A lone tryptophan, the only one in the target's sequence, sat at one end of a mostly helical site on a MarR-family DNA-binding transcriptional regulator from Actinomycetes. A three-helix minibinder of 81 residues was modelled against it. Every structure and binding effect described here was computed, not measured.

Target sequence: MESPQTTEIDPALVSAAAALRELILASENYRQVVATKLALTVSETQAVSYLYARGRMGQGDLGAAMGFNTSSTTALVDRLERNSLAERVADPSDRRRSIIQLTAGGQQVVNASREWFIHAFDEIPAGELGDVAEVLLVLAEGLRARTSTIPAEPEMVERTAPRRRR

Starting binder: SESEEEIREIIAEFERRNLELYNEAKAEGDIELQFFIIVHGIKFMARVNDLGDDLDPDDLRELKEQLIAEIEEEMRRRQQQ

Backbone model:
Amino acid sequence: MESPQTTEIDPALVSAAAALRELILASENYRQVVATKLALTVSETQAVSYLYARGRMGQGDLGAAMGFNTSSTTALVDRLERNSLAERVADPSDRRRSIIQLTAGGQQVVNASREWFIHAFDEIPAGELGDVAEVLLVLAEGLRARTSTIPAEPEMVERTAPRRRR
Amino acid sequence: SESEEEIREIIAEFERRNLELYNEAKAEGDIELQFFIIVHGIKFMARVNDLGDDLDPDDLRELKEQLIAEIEEEMRRRQQQ
Repeated sequence: MESPQTTEIDPALVSAAAALRELILASENYRQVVATKLALTVSETQAVSYLYARGRMGQGDLGAAMGFNTSSTTALVDRLERNSLAERVADPSDRRRSIIQLTAGGQQVVNASREWFIHAFDEIPAGELGDVAEVLLVLAEGLRARTSTIPAEPEMVERTAPRRRR
Repeated sequence: SESEEEIREIIAEFERRNLELYNEAKAEGDIELQFFIIVHGIKFMARVNDLGDDLDPDDLRELKEQLIAEIEEEMRRRQQQ
């Protein structure tokens, strides 16, 4: 005898969760391939993506977004500068702190990577892209809420579509 | 110094030519060529930054010419396909 609680593990939910898992795996592989093509580490490509999506960031904020300690963050930013993908600028409000921003070279990396990435949508009718974006953003926020181990004040949480923040 | 100024000029020449070639690849929709060109830009700047005070203008000019020639040869090769 089936009960309503058995249907709480809805086959549609199982299917959607499996599809999300496949998308995450594909996204991870995509980042690895891009990093390999550019002779960069995965962390460097991730940092470039954060700087693109959120705009220029304090060095500590970038490290926190990536789950890095201070020394790992410094090493990462040093590599980004070595490769002329990002640069440190002095914080106008505190010259002892650095703000990290993309260079023209970093922007080129993002632009070329996005040209590859956007072809993932080739089989989706243009009229459906708005709904797809909405669903993807809901899922991204749900994942961020589940993985946050250091609560930020609500006004610090990213709640946006992928776009630059200033 | 004169050497520092010459180095800055060589870097600017590379960046200008690299961007021109990148824009050509982009206009043709050749994503693989776009990545190839970006990689060469990264190689050039990484070498500049690795050498720092040891950077010699003649060596840098040679590197610029080598990397640009590699890009131009790859473009010709892909056009023949």

Binder helix 2 lay along the site. Its I31 and F35 rested on the target's W116, while F35, I38 and V39 gathered around target L38, and I42 met target L40, N83 and L85. Salt bridges flanked this greasy strip, from binder E32 to target K37 and from binder D50 to target R82. All swaps below were in the binder.

## Round 1: positions 31 and 50

Swapping I to E at position 31 and D to E at position 50 left predicted affinity about level. E31 still lay against target W116, whereas E50 lost the salt bridge to target R82, with no evident net cost. The starting design remained the baseline.

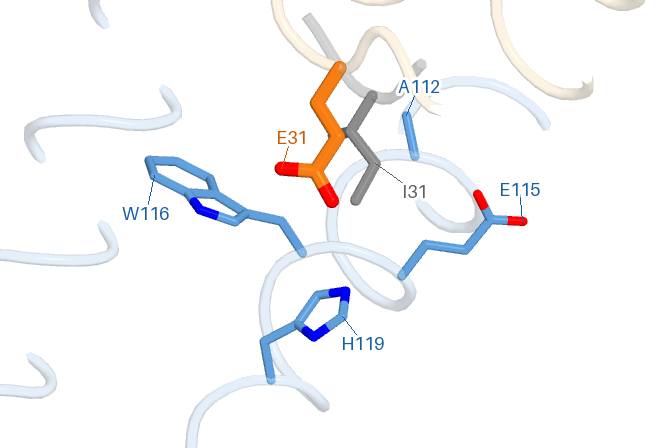
I to E at binder position 31 near target E115 and W116, with the old side chain gray, the new one orange and target residues blue. In every panel, a dashed line is a polar contact in that particular model; only those that persist from model to model count as bonds in the text.

## Round 2: positions 35 and 45

F to W at position 35, with M to Q at position 45, was predicted to destabilize the complex severely. F35 had nestled among target L38, A112 and W116, and M45 against target S84. The variant could not be placed reliably, so crowding by the larger ring was only a guess. Both swaps were dropped.

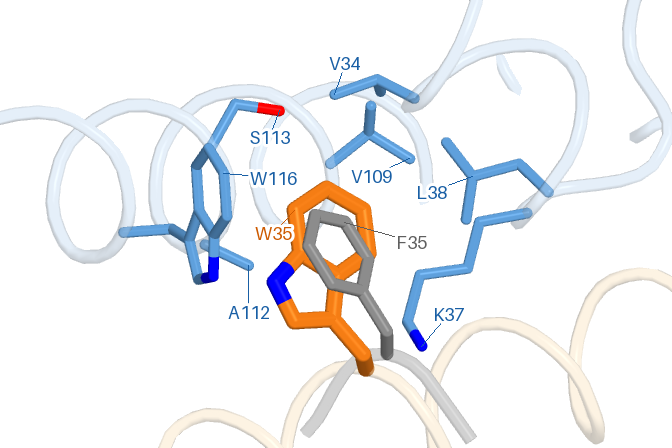
F to W at position 35, among target L38, A112 and W116.

## Round 3: position 34

With Q to G at position 34, predicted affinity rose. Q34 had only grazed target A112 and E115. Glycine made no lasting contact, but binder Y22 now settled against A112, so removing a poorly engaged polar side chain may have allowed a closer fit. This became the baseline.

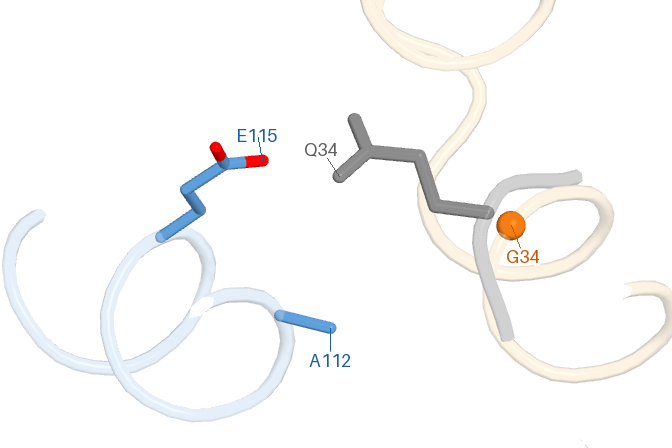
Q to G at position 34, beside target A112 and E115.

## Round 4: position 26

K to E at position 26 lowered predicted affinity. K26 had formed a salt bridge with target E115, and glutamate put a like charge there instead, a plausible penalty in this design. Lysine stayed.

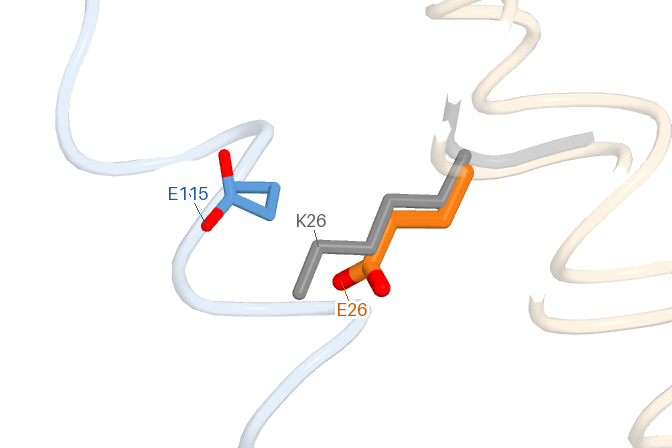
K to E at position 26, opposite target E115.

## Round 5: positions 19, 39 and 41

Together, L to Q at position 19, V to R at position 39 and G to N at position 41 were predicted to stabilize the complex. The longer R39 kept valine's contact with target L38 and reached A39 as well. Q19, like the leucine before it, brushed target Q108, as N41 now did. Elsewhere, binder N18 gained a hydrogen bond to Q108 and binder F35 met target V34. All three swaps entered the baseline, their separate contributions unknown.

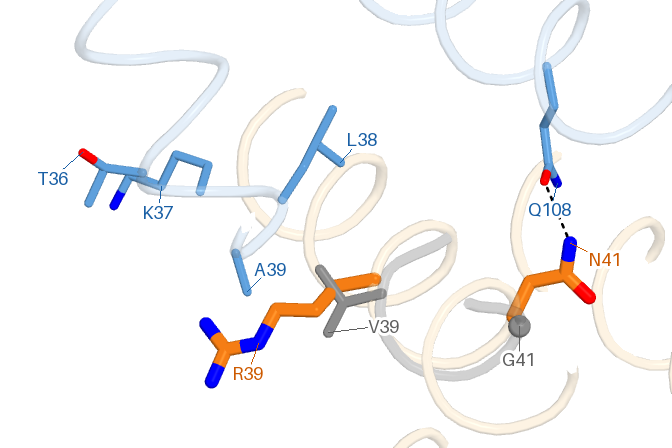
V to R at position 39 and G to N at position 41, with target L38, A39 and Q108.

## Round 6: positions 9, 22 and 46

E to R at position 9, Y to F at position 22 and A to S at position 46 made little difference to predicted affinity. The ring at 22 moved from target A112 to Q108 and N111, S46 stayed against target R82, and position 9 remained out of contact. Binder Q19 gained a hydrogen bond to Q108, but binder K26 lost its salt bridge, so the effects may have cancelled. None was kept.

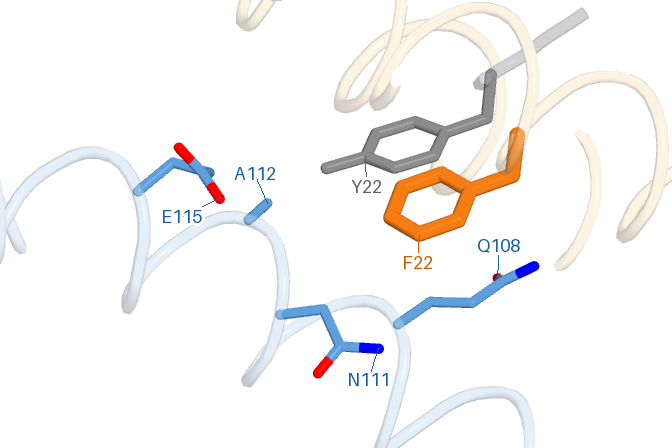
Y to F at position 22, near target Q108, N111 and A112.

## Round 7: positions 39 and 45

Predicted affinity fell after R to V at position 39 and M to H at position 45. Valine held target L38 but no longer reached A39. Histidine lay on target S84 as methionine had, though binder N49 lost a hydrogen bond to that serine. Either loss could have mattered, and the baseline stood.

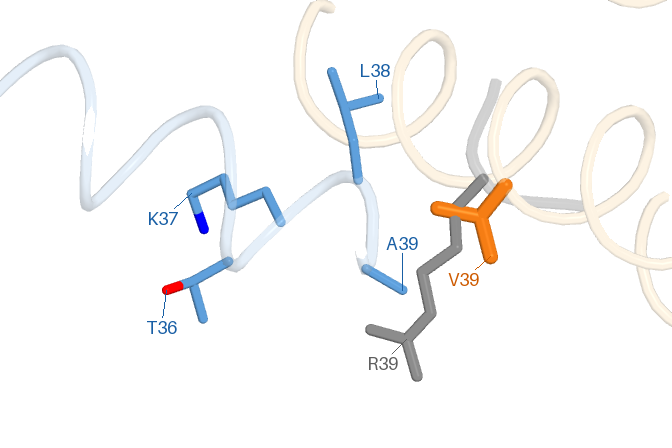
R to V at position 39, beside target L38 and A39.

## Round 8: position 26

On the current baseline, K to E at position 26 left predicted affinity essentially unchanged. A like charge again replaced the salt bridge to target E115, and binder F35 and R39 each shed a contact. The contacts did not explain why this was tolerated now and not in round 4. The swap was not adopted.

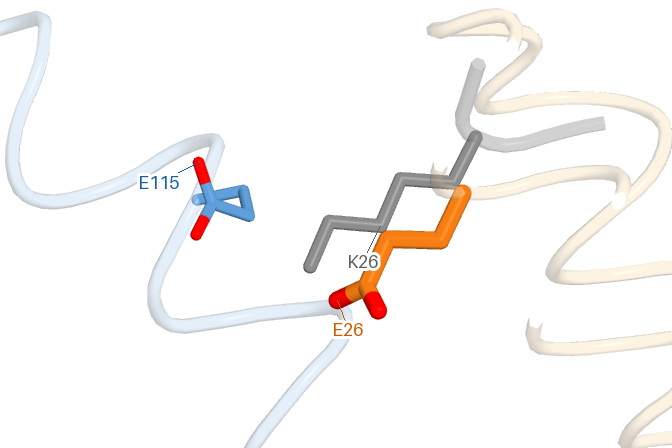
K to E at position 26, facing target E115.

## Round 9: positions 22, 26, 32 and 45

The combination of Y to F at position 22, K to E at position 26, E to D at position 32 and M to H at position 45 raised predicted affinity. F22 spread across target Q108, N111 and A112, where tyrosine had covered only A112. E26 gave up the bridge to target E115 and lay loosely by N111 and A112. D32 preserved the bridge to target K37, H45 stayed on target S84, and binder Q19 gained a hydrogen bond to Q108. The broader ring contact may have helped, but no swap was isolated. All four joined the baseline.

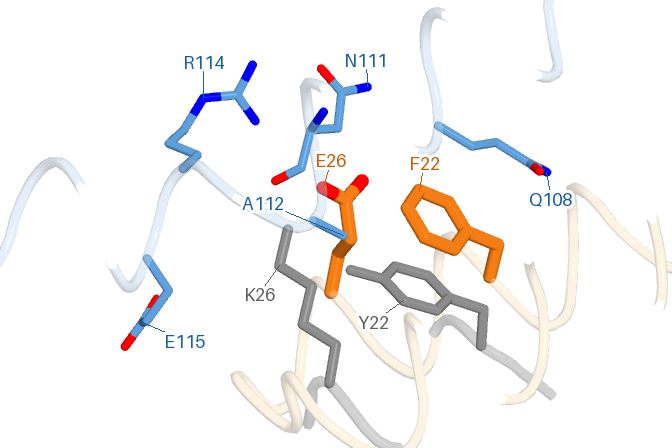
Y to F at position 22 and K to E at position 26, with target Q108, N111, A112 and E115.

## Round 10: positions 22, 46 and 75

Predicted affinity dropped sharply with F to Y at position 22, A to G at position 46 and M to R at position 75. Tyrosine only skimmed the three target residues phenylalanine had covered, and binder Q19 lost its hydrogen bond. G46 loosened the contact with target R82. Position 75, in helix 3, touched the target in neither form. The set was discarded.

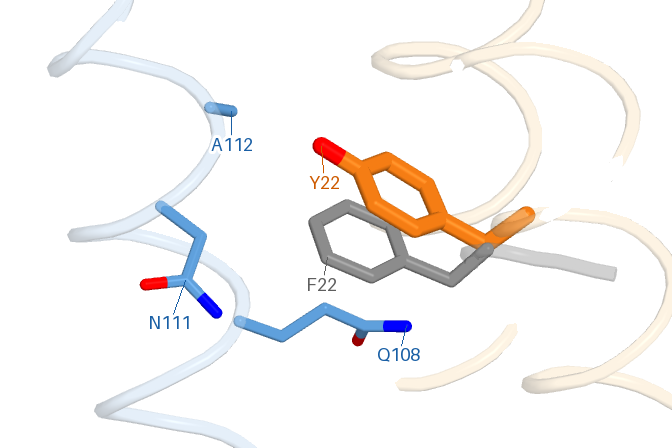
F to Y at position 22, over target Q108, N111 and A112.

## Round 11: positions 26, 32 and 46

E to M at position 26, D to P at position 32 and A to G at position 46 were predicted to leave the complex about as stable. M26 rested on target A112, P32 forfeited the bridge to target K37, and G46 again only grazed target R82. Its tolerance here suggested that glycine alone had not caused the preceding drop. Nothing was carried forward.

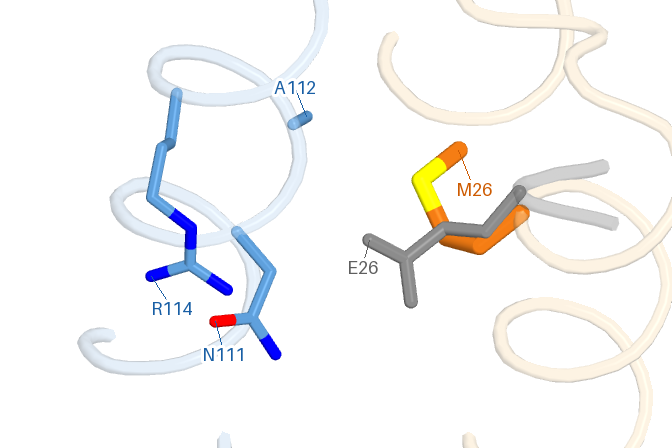
E to M at position 26, near target N111 and A112.

## Round 12: positions 18, 22, 32 and 45

N to R at position 18, F to Y at position 22, D to E at position 32 and H to M at position 45 were predicted to destabilize the complex greatly. R18 lost asparagine's hydrogen bond to target Q108, and Y22 again made only faint contact, while positions 32 and 45 kept their partners. Tyrosine was shared with round 10, hinting that its hydroxyl suited this arrangement poorly, though the ring swap in round 6 had brought no net change. The baseline held.

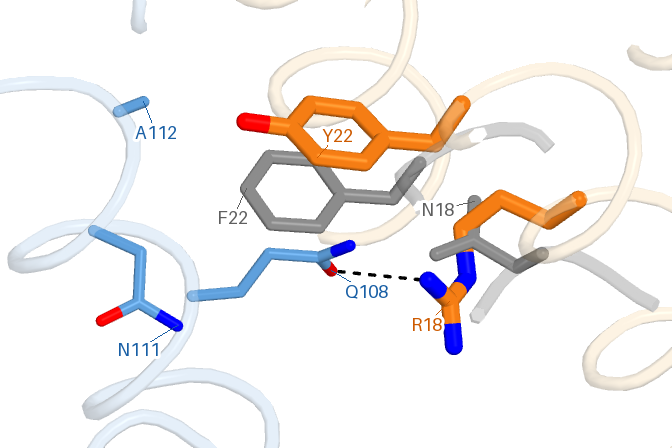
F to Y at position 22 and N to R at position 18, with target Q108, N111 and A112.

## Round 13: positions 9 and 34

E to R at position 9 and G to M at position 34 were predicted to stabilize the complex. Where glycine had offered nothing, methionine lay against target N111, A112 and E115. Binder F22 ceded A112, binder E26 gained a hydrogen bond to N111, and binder F35 reached target Y30. R9 made no stable contact, so methionine was the likelier cause, its flexible nonpolar chain perhaps filling space that glutamine had used poorly. Both swaps entered the baseline.

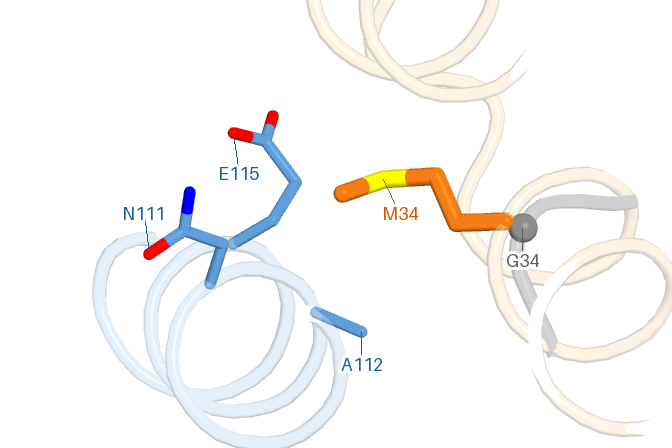
G to M at position 34, against target N111, A112 and E115.

## Round 14: position 45

Predicted affinity held steady with H to Y at position 45. Both rings rested on target S84, and the larger one found no new partner. Histidine stayed.

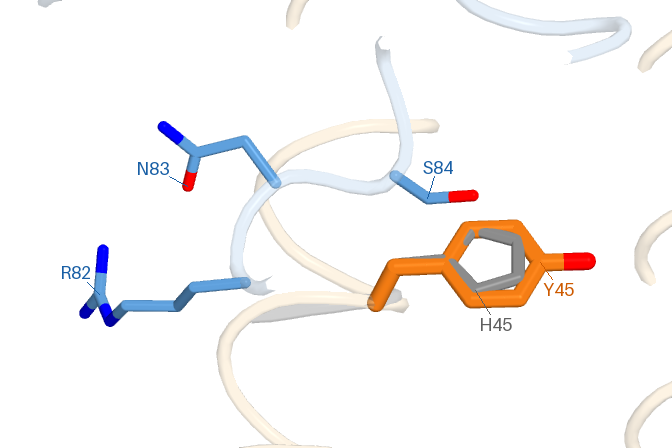
H to Y at position 45, beside target R82, N83 and S84.

## Round 15: positions 22, 45 and 46

With F to W at position 22, H to Q at position 45 and A to E at position 46, predicted affinity fell. W22 and Q45 kept the same target partners, and E46 even added a salt bridge to target R82. However, binder E26 and M34 stopped packing against target N111, and binder F35 left target Y30, possibly because the bulkier ring displaced its neighbors. The swaps were dropped.

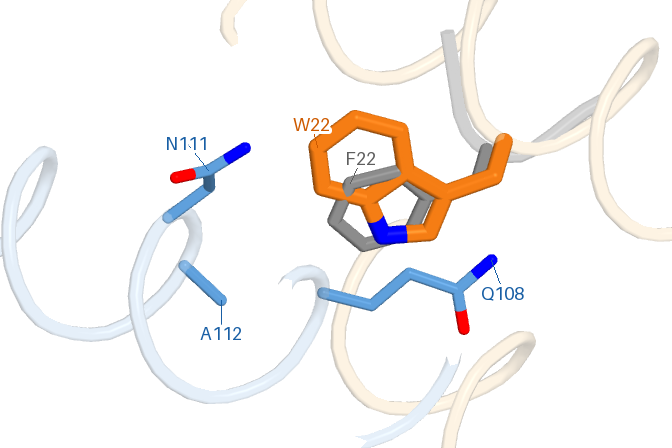
F to W at position 22, near target Q108, N111 and A112.

## Round 16: positions 18, 19, 39 and 46

N to H at position 18, Q to F at position 19, R to M at position 39 and A to Q at position 46 were predicted to destabilize the complex. H18 retained a hydrogen bond to target Q108, but F19 traded its own for packing on target A104 and Q108. M39 held target L38 only loosely, and binder F35 lost target Y30. A new hydrogen bond from Q46 to target N83 apparently did not compensate. The baseline was retained.

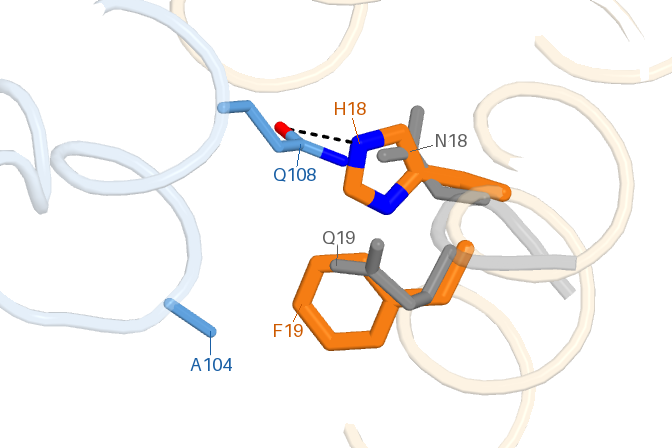
Q to F at position 19 and N to H at position 18, with target A104 and Q108.

## Round 17: position 18

N to D at position 18 had no clear effect on predicted affinity. The similarly sized aspartate kept the hydrogen bond to target Q108, suggesting that the bond mattered more than the charge. Asparagine stayed.

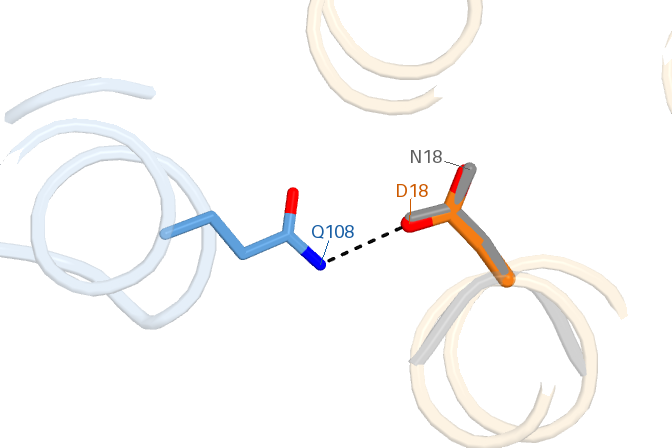
N to D at position 18, beside target Q108.

## The resulting design

The best design came from round 13, with a confidently modelled interface and predicted affinity far above the start. It carried R9, Q19, F22, E26, D32, M34, R39, N41 and H45.

Final binder: SESEEEIRRIIAEFERRNQELFNEAEAEGDIDLMFFIIRHNIKFHARVNDLGDDLDPDDLRELKEQLIAEIEEEMRRRQQQ

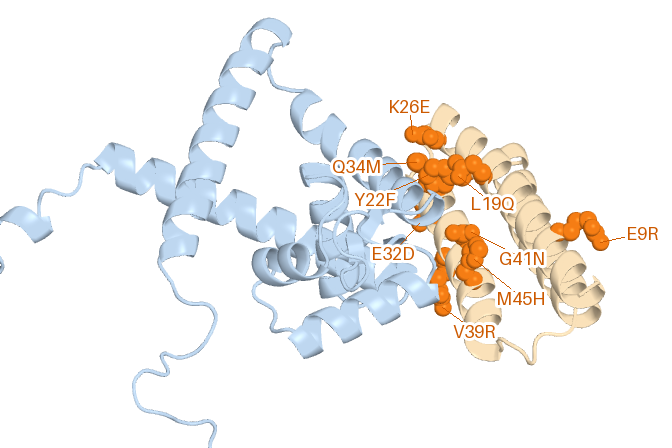
The whole final complex, with the target pale blue, the binder pale orange and side chains that differ from the start as orange spheres.

## What the target wants

The predictions favored a nonpolar core on binder helix 2. F35 lay among target Y30, V34, K37, L38 and A112, with I31 on W116 and methionine at 34 covering N111, A112 and E115. I38 and I42 covered the stretch from target L38 and V109 to L40 and L85, although neither was varied.

On binder helix 1, they favored phenylalanine at 22 and hydrogen-bonding side chains at 18 and 19 facing target Q108. Farther along helix 2, they favored arginine at 39 against target L38 and a small residue at 46 against R82, near where binder N49 bonded to the target backbone. Histidine and tyrosine served equally at 45. Salt bridges from positions 26, 32 and 50 could each be lost without a net predicted cost in some designs.

The predictions argued against tryptophan at 22 or 35, a return to tyrosine at 22, arginine at 18, glutamine at 45 and long polar side chains at 46. Those warnings all came from combined swaps, so each remained tentative.